# A minibinder for an Actinomycetota N-acetyltransferase

The target was an N-acetyltransferase from Actinomycetota.

Target sequence: MTWPHVDPSAVPAPPRTDHFVLEPLRPEHAESDHVAWMSSIDHIRSTPGFGDGAWGPDSWPYEMSLDDNRRDLEMHWDEFQRGVAFAFTVLDPTDGDVIGCVYVDPDDGPLPEGDARGDVMVRSWTRASHAEIDGVLVDAVDRWLHDSWPVTQVRWPGRHRP

Starting binder: MNLEELRKLSAKEIYDYFEEQIANASSAEEVNELDVLLYQVYRRKGLGGGTFDLFDQLDEAGERLGISLEERKERRYRSLSQ

This is the structural model for those sequences.
């Protein structure tokens, strides 16, 4: 089976460390997710793959209501269940609070000069209070995708990875 | 408008464009095409609450024109697999 046609039940078990666990992003995460990224807007806008550099002016993150965030998560969960795009929440193992998010998407948009198109496009953010785990998260997700997913080329927009 | 043209617009300009297009849509094909285009913008920009209001307007237009919501959703999400 090739991406993007991954059966949701066959999605590989995501990485788990002492610092974070990943779970499929679901609407019940909305309250904690909203707190995490709403407190981190400037931080996430400086993270590769987000803000105005991602897709023109007024690109996420920006302030939104909890109800809108929940609808956003409902759309992500619909995508996951249909096997067409996969968002994962990053949780603190000690309290279950959201500390980041990982988006595994088709690489079907415009390709920046110098980039090679991937079999998938992946982006991730950590909340500002957990910025120190960003590199560990990126490395763990990159290994997980290469080792466990039916893909060869993984593209991280704005991150120069070997 | 296409994705490259829409990419250059502000959130308000995009909202105004889609609001006008949805109000003027007169066929199932037009509603489905707008749904796919709006979804592609949403996935890239994340237009927040304005976007969901536009999806609600598409739902209303689809009801007027006899289009099932499930048919629109199937076409919407299939656009990622192409």
């Amino acid at each position: 089976m090739t991406w993007p046609h991954v059966d949701p039940s066959a999605v590989p078990a995501p990485p788990r460390t002492d610092h974070f666990v990943l779970e499929p992003l679901r609407p019940e995460h909305a309250e904690s997710d909203h707190v995490a990224w709403m407190s981190s807007i400037d931080h996430i806008r400086s993270t590769p793959g987000f803000g105005d550099g991602a897709w023109g002016p007024d690109s996420w993150p920006y302030e939104m209501s909890l109800d809108d965030n929940r609808r956003d998560l409902e759309m992500h969960w619909d995508e996951f269940q249909r096997g067409v795009a996969f968002a994962f929440t990053v949780l603190d193992p000690t309290d279950g609070d959201v500390i980041g998010c990982v988006y595994v998407d088709p690489d079907d948009g415009p390709l920046p000069e110098g980039d090679a198109r991937g079999d998938v496009m992946v982006r991730s953010w950590t909340r500002a209070s957990h910025a120190e785990i960003d590199g560990v998260l990126v490395d763990a997700v990159d290994r997980w995708l290469h080792d466990s997913w039916p893909v060869t080329q993984v593209r991280w927009p704005g991150r120069h990875r070997p | 408008m296409n994705l490259e043209e829409l990419r250059k617009l502000s959130a308000k300009e995009i909202y105004d464009y889609f609001e006008e297009q949805i109000a003027n849509a007169s066929s199932a094909e037009e509603v489905n095409e707008l749904d796919v285009l709006l979804y592609q913008v949403y996935r890239r920009k994340g237009l927040g609450g304005g976007t969901f209001d536009l999806f609600d307007q598409l739902d209303e237009a689809g009801e007027r024109l006899g289009i099932s919501l499930e048919e629109r959703k199937e076409r919407r999400y299939r656009s990622l697999s192409q």

All structures and effects on binding described here were computed, and none has been tested by experiment.

## The end of helix 3 and the turn into helix 4

The first variant put histidine in place of the binder's Arg44, and predicted binding was about unchanged. Arginine had rested against the target's Trp55 and formed a salt bridge with its Asp108. Histidine gave up the bridge but stayed against Trp55 and hydrogen-bonded to it, perhaps an even trade. The starting design remained the reference, the best design so far, on which each new variant was built.

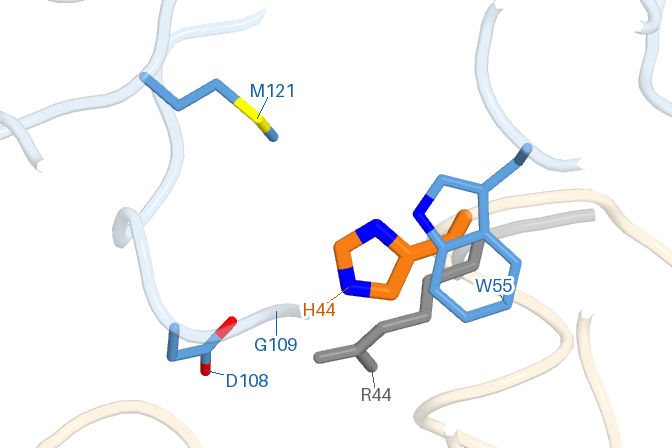
Histidine (orange) in place of the binder's Arg44 (gray), with the target's Trp55, Asp108, Gly109 and Met121 in blue. Here and below, any dashes link polar atoms that lie close in one sampled model; some don't hold up in repeat predictions, and the text doesn't count them.

Serine in place of Gly50, in the binder's helix 4, was expected neither to help nor to hurt. Neither residue kept a lasting contact with the target, and the glycine stayed.

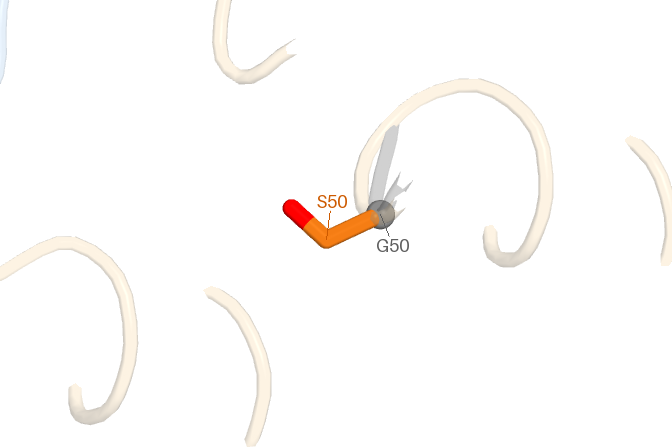
Serine in place of Gly50, with no target residue near enough to draw.

With tyrosine in place of Gly49, in the preceding loop, the binder was about as likely to bind, by the model. Glycine's backbone had hydrogen-bonded to the target's Asp68, whereas tyrosine found no regular partner. That bond appeared dispensable, but the reference did not change.

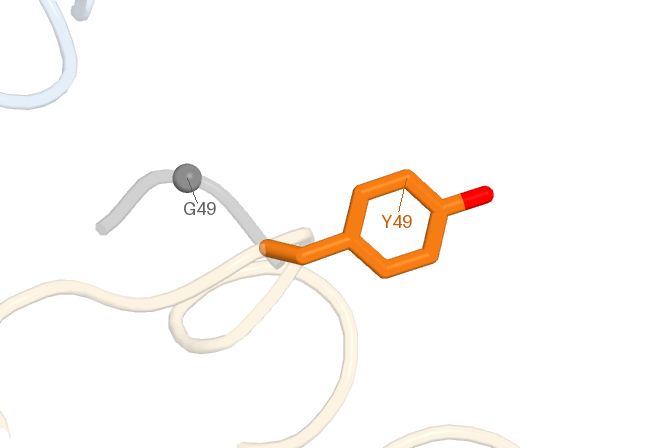
Tyrosine in place of Gly49, with the old binder overlaid on the new pose and no target residue within drawing range.

## Helix 5 and the central contacts

Histidine in place of Tyr77, on the binder's helix 5, left the predicted stability of the complex much the same. Tyrosine had lain across the target's Asp78, Glu79, Arg82 and Val84. The smaller ring let go of Glu79 but hydrogen-bonded to Arg82. Elsewhere, the binder's Lys73 lost its salt bridge to Asp78, while its Leu47 and Phe52 reached the target's Met64 and Met75, respectively. The substitution was not kept.

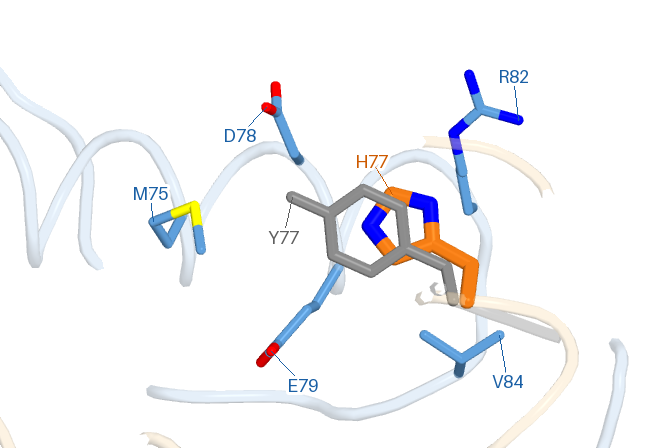
Histidine in place of Tyr77, beside the target's Met75, Asp78, Glu79, Arg82 and Val84.

Back in the binder's loop, histidine in place of Leu47 made no clear difference to predicted binding. It retained leucine's backbone hydrogen bond to the target's Tyr62, touched Met64 and hydrogen-bonded to Asp72. Polar groups must shed water to pair up, which may explain why the added bond brought no gain. Leucine stayed.

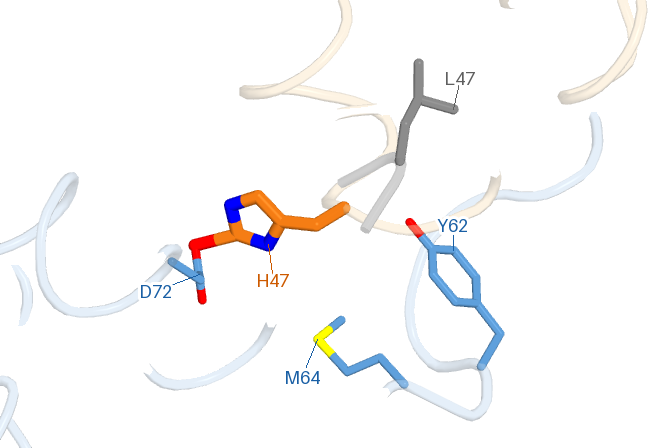
Histidine in place of Leu47, with the target's Tyr62, Met64 and Asp72.

Tryptophan in place of Tyr77 was likewise predicted to be neutral. Though larger, it covered less of the patch, holding the target's Arg82 and Val84 but leaving Asp78 and Glu79. The binder's Glu70 also lost its salt bridge to Arg82. Extra aromatic bulk seemed to offer nothing, and it was set aside.

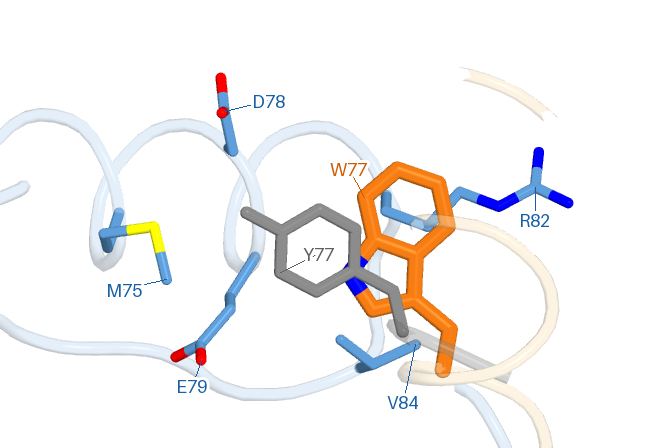
Tryptophan in place of Tyr77, near the target's Met75, Asp78, Glu79, Arg82 and Val84.

Glutamate in place of Tyr77 left the modeled likelihood of binding about where it was. It stayed against the target's Arg82 and Val84 and formed a salt bridge with the arginine, possibly making up for the lost contact with Asp78 and Glu79. A ring was evidently not required, though the reference kept its tyrosine.

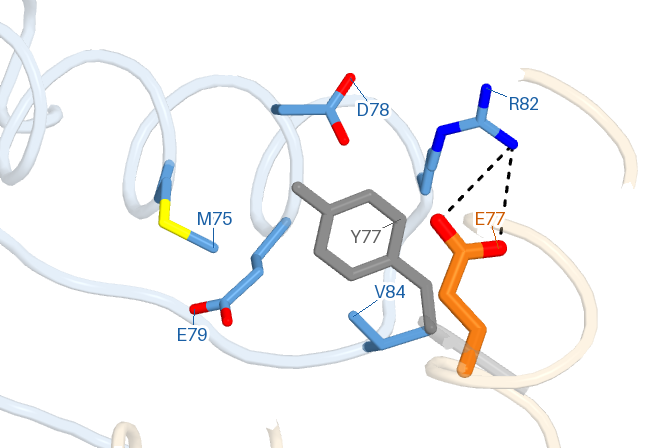
Glutamate in place of Tyr77, shown with the target's Met75, Asp78, Glu79, Arg82 and Val84.

On the binder's helix 4, lysine in place of Phe52 was expected to have little effect. Phenylalanine had spread over the target's Asp68, Arg71 and Asp72. Lysine touched only Arg71 and bridged to neither aspartate. The contacts do not explain why this loss was tolerated, and Phe52 was retained.

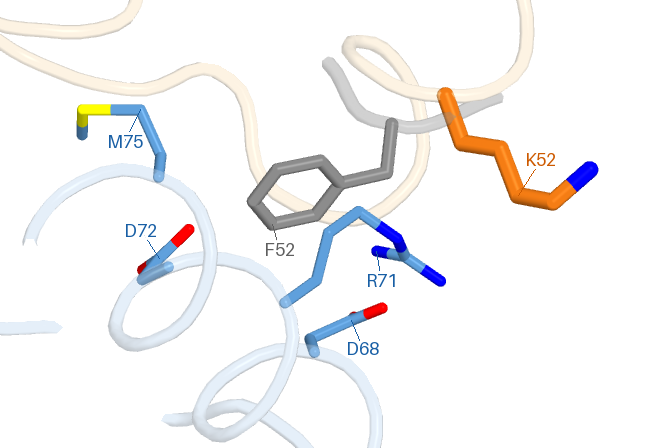
Lysine in place of Phe52, with the target's Asp68, Arg71, Asp72 and Met75.

Arginine in place of Tyr77 was predicted to destabilize the complex. Tyrosine's broad footprint shrank to the target's Arg82 alone, bringing positive charges together. The binder's Glu70 and Lys73 also lost their salt bridges to Arg82 and Asp78. Since histidine, tryptophan and glutamate had all been tolerated, repulsion was a plausible cause, perhaps along with the loss of Val84, which all of them had touched. The variant was dropped.

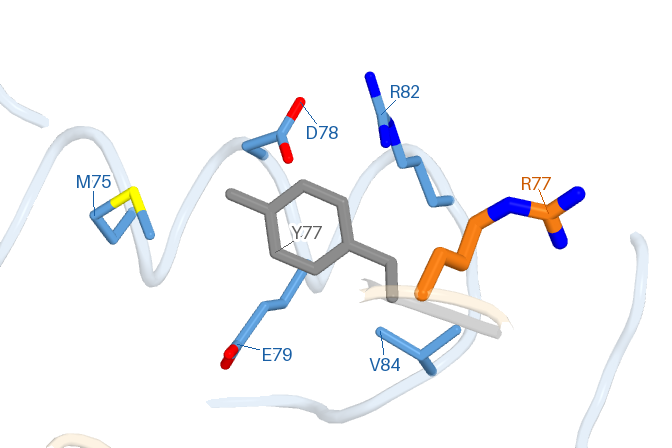
Arginine in place of Tyr77, alongside the target's Met75, Asp78, Glu79, Arg82 and Val84.

Next door, tyrosine in place of Arg76 made the binder less likely to bind, by the model. Arginine had only grazed the target's Met75, and tyrosine made no persistent contact, so the interface offered no clear explanation. The starting design was still the reference.

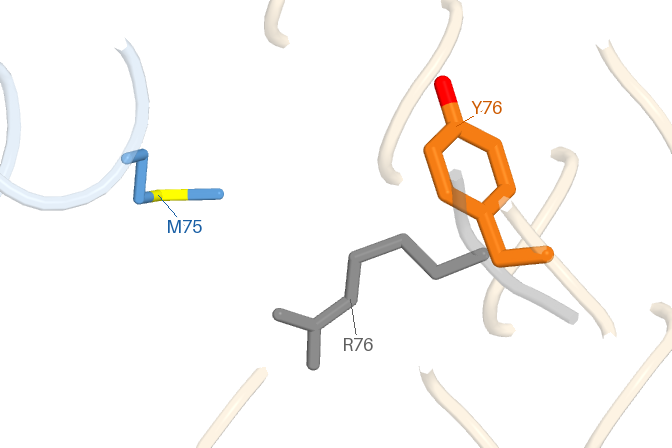
Tyrosine in place of Arg76, with the target's Met75.

## Helix 1 and the loop around the target's Trp55

Methionine in place of the binder's Lys8 did not appreciably shift predicted binding. Both side chains merely brushed the target's Pro57, suggesting that charge mattered little at this edge. Lysine was kept.

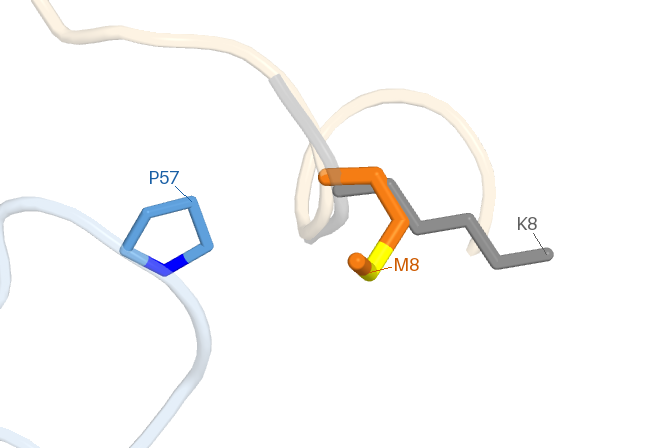
Methionine in place of Lys8, near the target's Pro57.

Phenylalanine in place of Leu3, also in helix 1, was expected to help. Leucine had leaned on the target's Trp55, yet phenylalanine had no consistent contact with the target. The binder's Arg7 and Arg44 also came away from Trp55, and its Lys45 lost a hydrogen bond to that residue's backbone. These losses do not account for the gain, although the larger ring may have altered how the binder's own helices sat together. This variant became the reference.

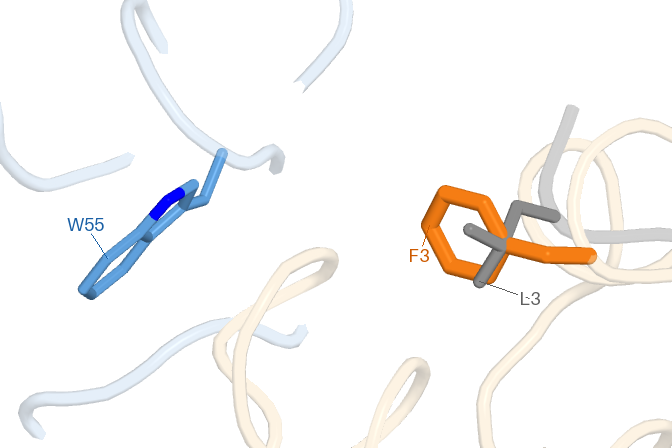
Phenylalanine in place of Leu3, with the target's Trp55.

## The binder's C-terminus, helix 4 and helix 3

Tyrosine in place of Ser81, near the end of helix 5, was about level with the new reference in predicted binding. Serine had scarcely reached the target's Pro4. Tyrosine lay against His5 and Val84 and hydrogen-bonded to the histidine, but these peripheral contacts apparently added little. The substitution was not carried forward.

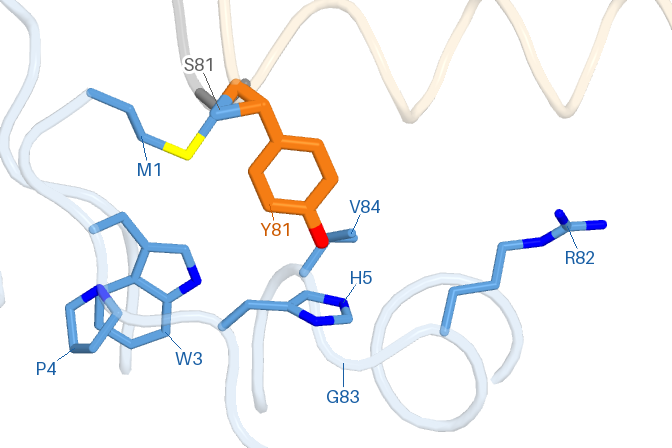
Tyrosine in place of Ser81, among the target's Met1, Trp3, Pro4, His5, Arg82, Gly83 and Val84.

In the binder's helix 4, tyrosine in place of Phe55 was predicted to stabilize the complex. Both rings rested on the target's Met75, whose flexible, sulfur-containing side chain suits aromatic partners. Elsewhere, the binder's Arg44 returned to the target's Trp55, while its Tyr77 left Met75. The added hydroxyl made no hydrogen bond to the target, so any benefit may have come from subtle repositioning or a more water-compatible ring edge. The reference now carried both Phe3 and Tyr55.

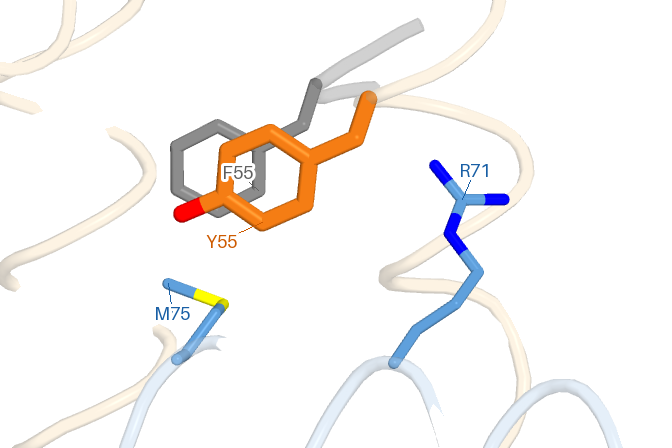
Tyrosine in place of Phe55, with the target's Arg71 and Met75.

On this background, histidine in place of Arg44 again left the binder about as likely to bind, by the model. It stayed against the target's Trp55 and replaced the salt bridge to Asp108 with a hydrogen bond. The binder's Arg43 lost its bridges to Glu79 and Asp105, while its Phe3 and Arg7 met the target's Pro110, and its Tyr39 settled against Glu79. These changes may have offset one another, and arginine stayed.

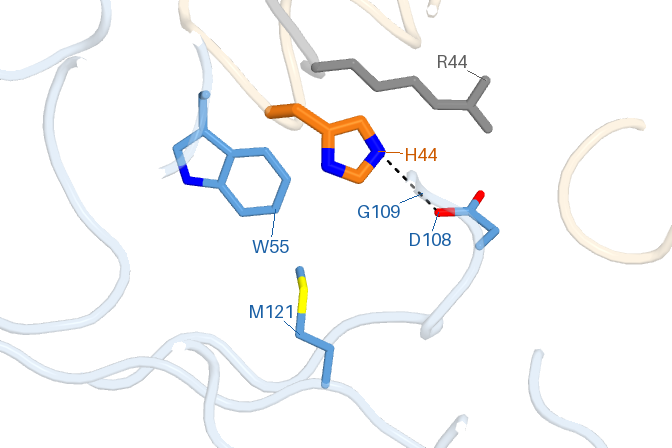
Histidine in place of Arg44, with the target's Trp55, Asp108, Gly109 and Met121.

## What the target wants from a binder

The best design overall had phenylalanine in place of Leu3 and tyrosine in place of Phe55. By the model, it was more likely to bind than the starting design, and its interface was predicted with confidence.

Final binder: MNFEELRKLSAKEIYDYFEEQIANASSAEEVNELDVLLYQVYRRKGLGGGTFDLYDQLDEAGERLGISLEERKERRYRSLSQ

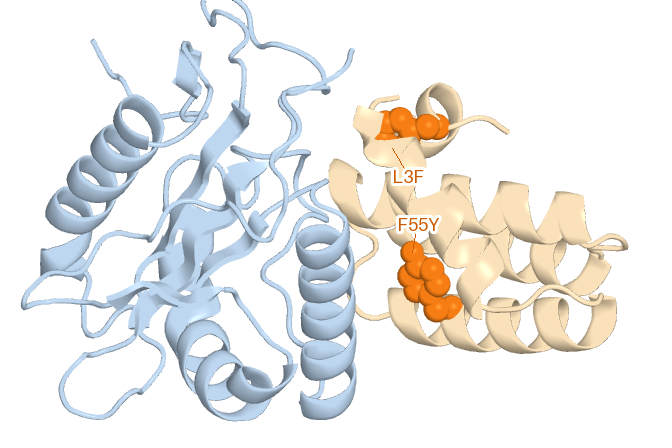
The final complex, with the target in pale blue, the binder in pale orange and the substituted side chains as orange spheres.

The predictions favored an aromatic cluster around the target's Met75, formed by the binder's Tyr39, Tyr42, Phe52 and Tyr55. Tyrosine was preferred over phenylalanine at position 55, while position 52 also tolerated lysine. Tyr39 and Tyr42 added hydrogen bonds to the target's Glu79 and Asp72.

Complementary charges surrounded this center in the final model. The binder's Arg43 paired with the target's Glu79 and Asp105, Arg44 with Asp108, Lys45 with Asp58, Asp56 with Arg71, Lys73 with Asp78, and Glu74 with Arg82. Of these binder positions, only 44 was varied, and either arginine or histidine could lie there against the target's Trp55.

At binder position 77, the predictions favored a ring or an acidic side chain that reached the target's Arg82 and Val84, with Leu80 also covering the valine. They preferred phenylalanine to leucine at position 3, despite its lack of lasting target contact. They argued against arginine at 77 and tyrosine in place of Arg76, and gave no clear reward for extra contacts from positions 47 and 81.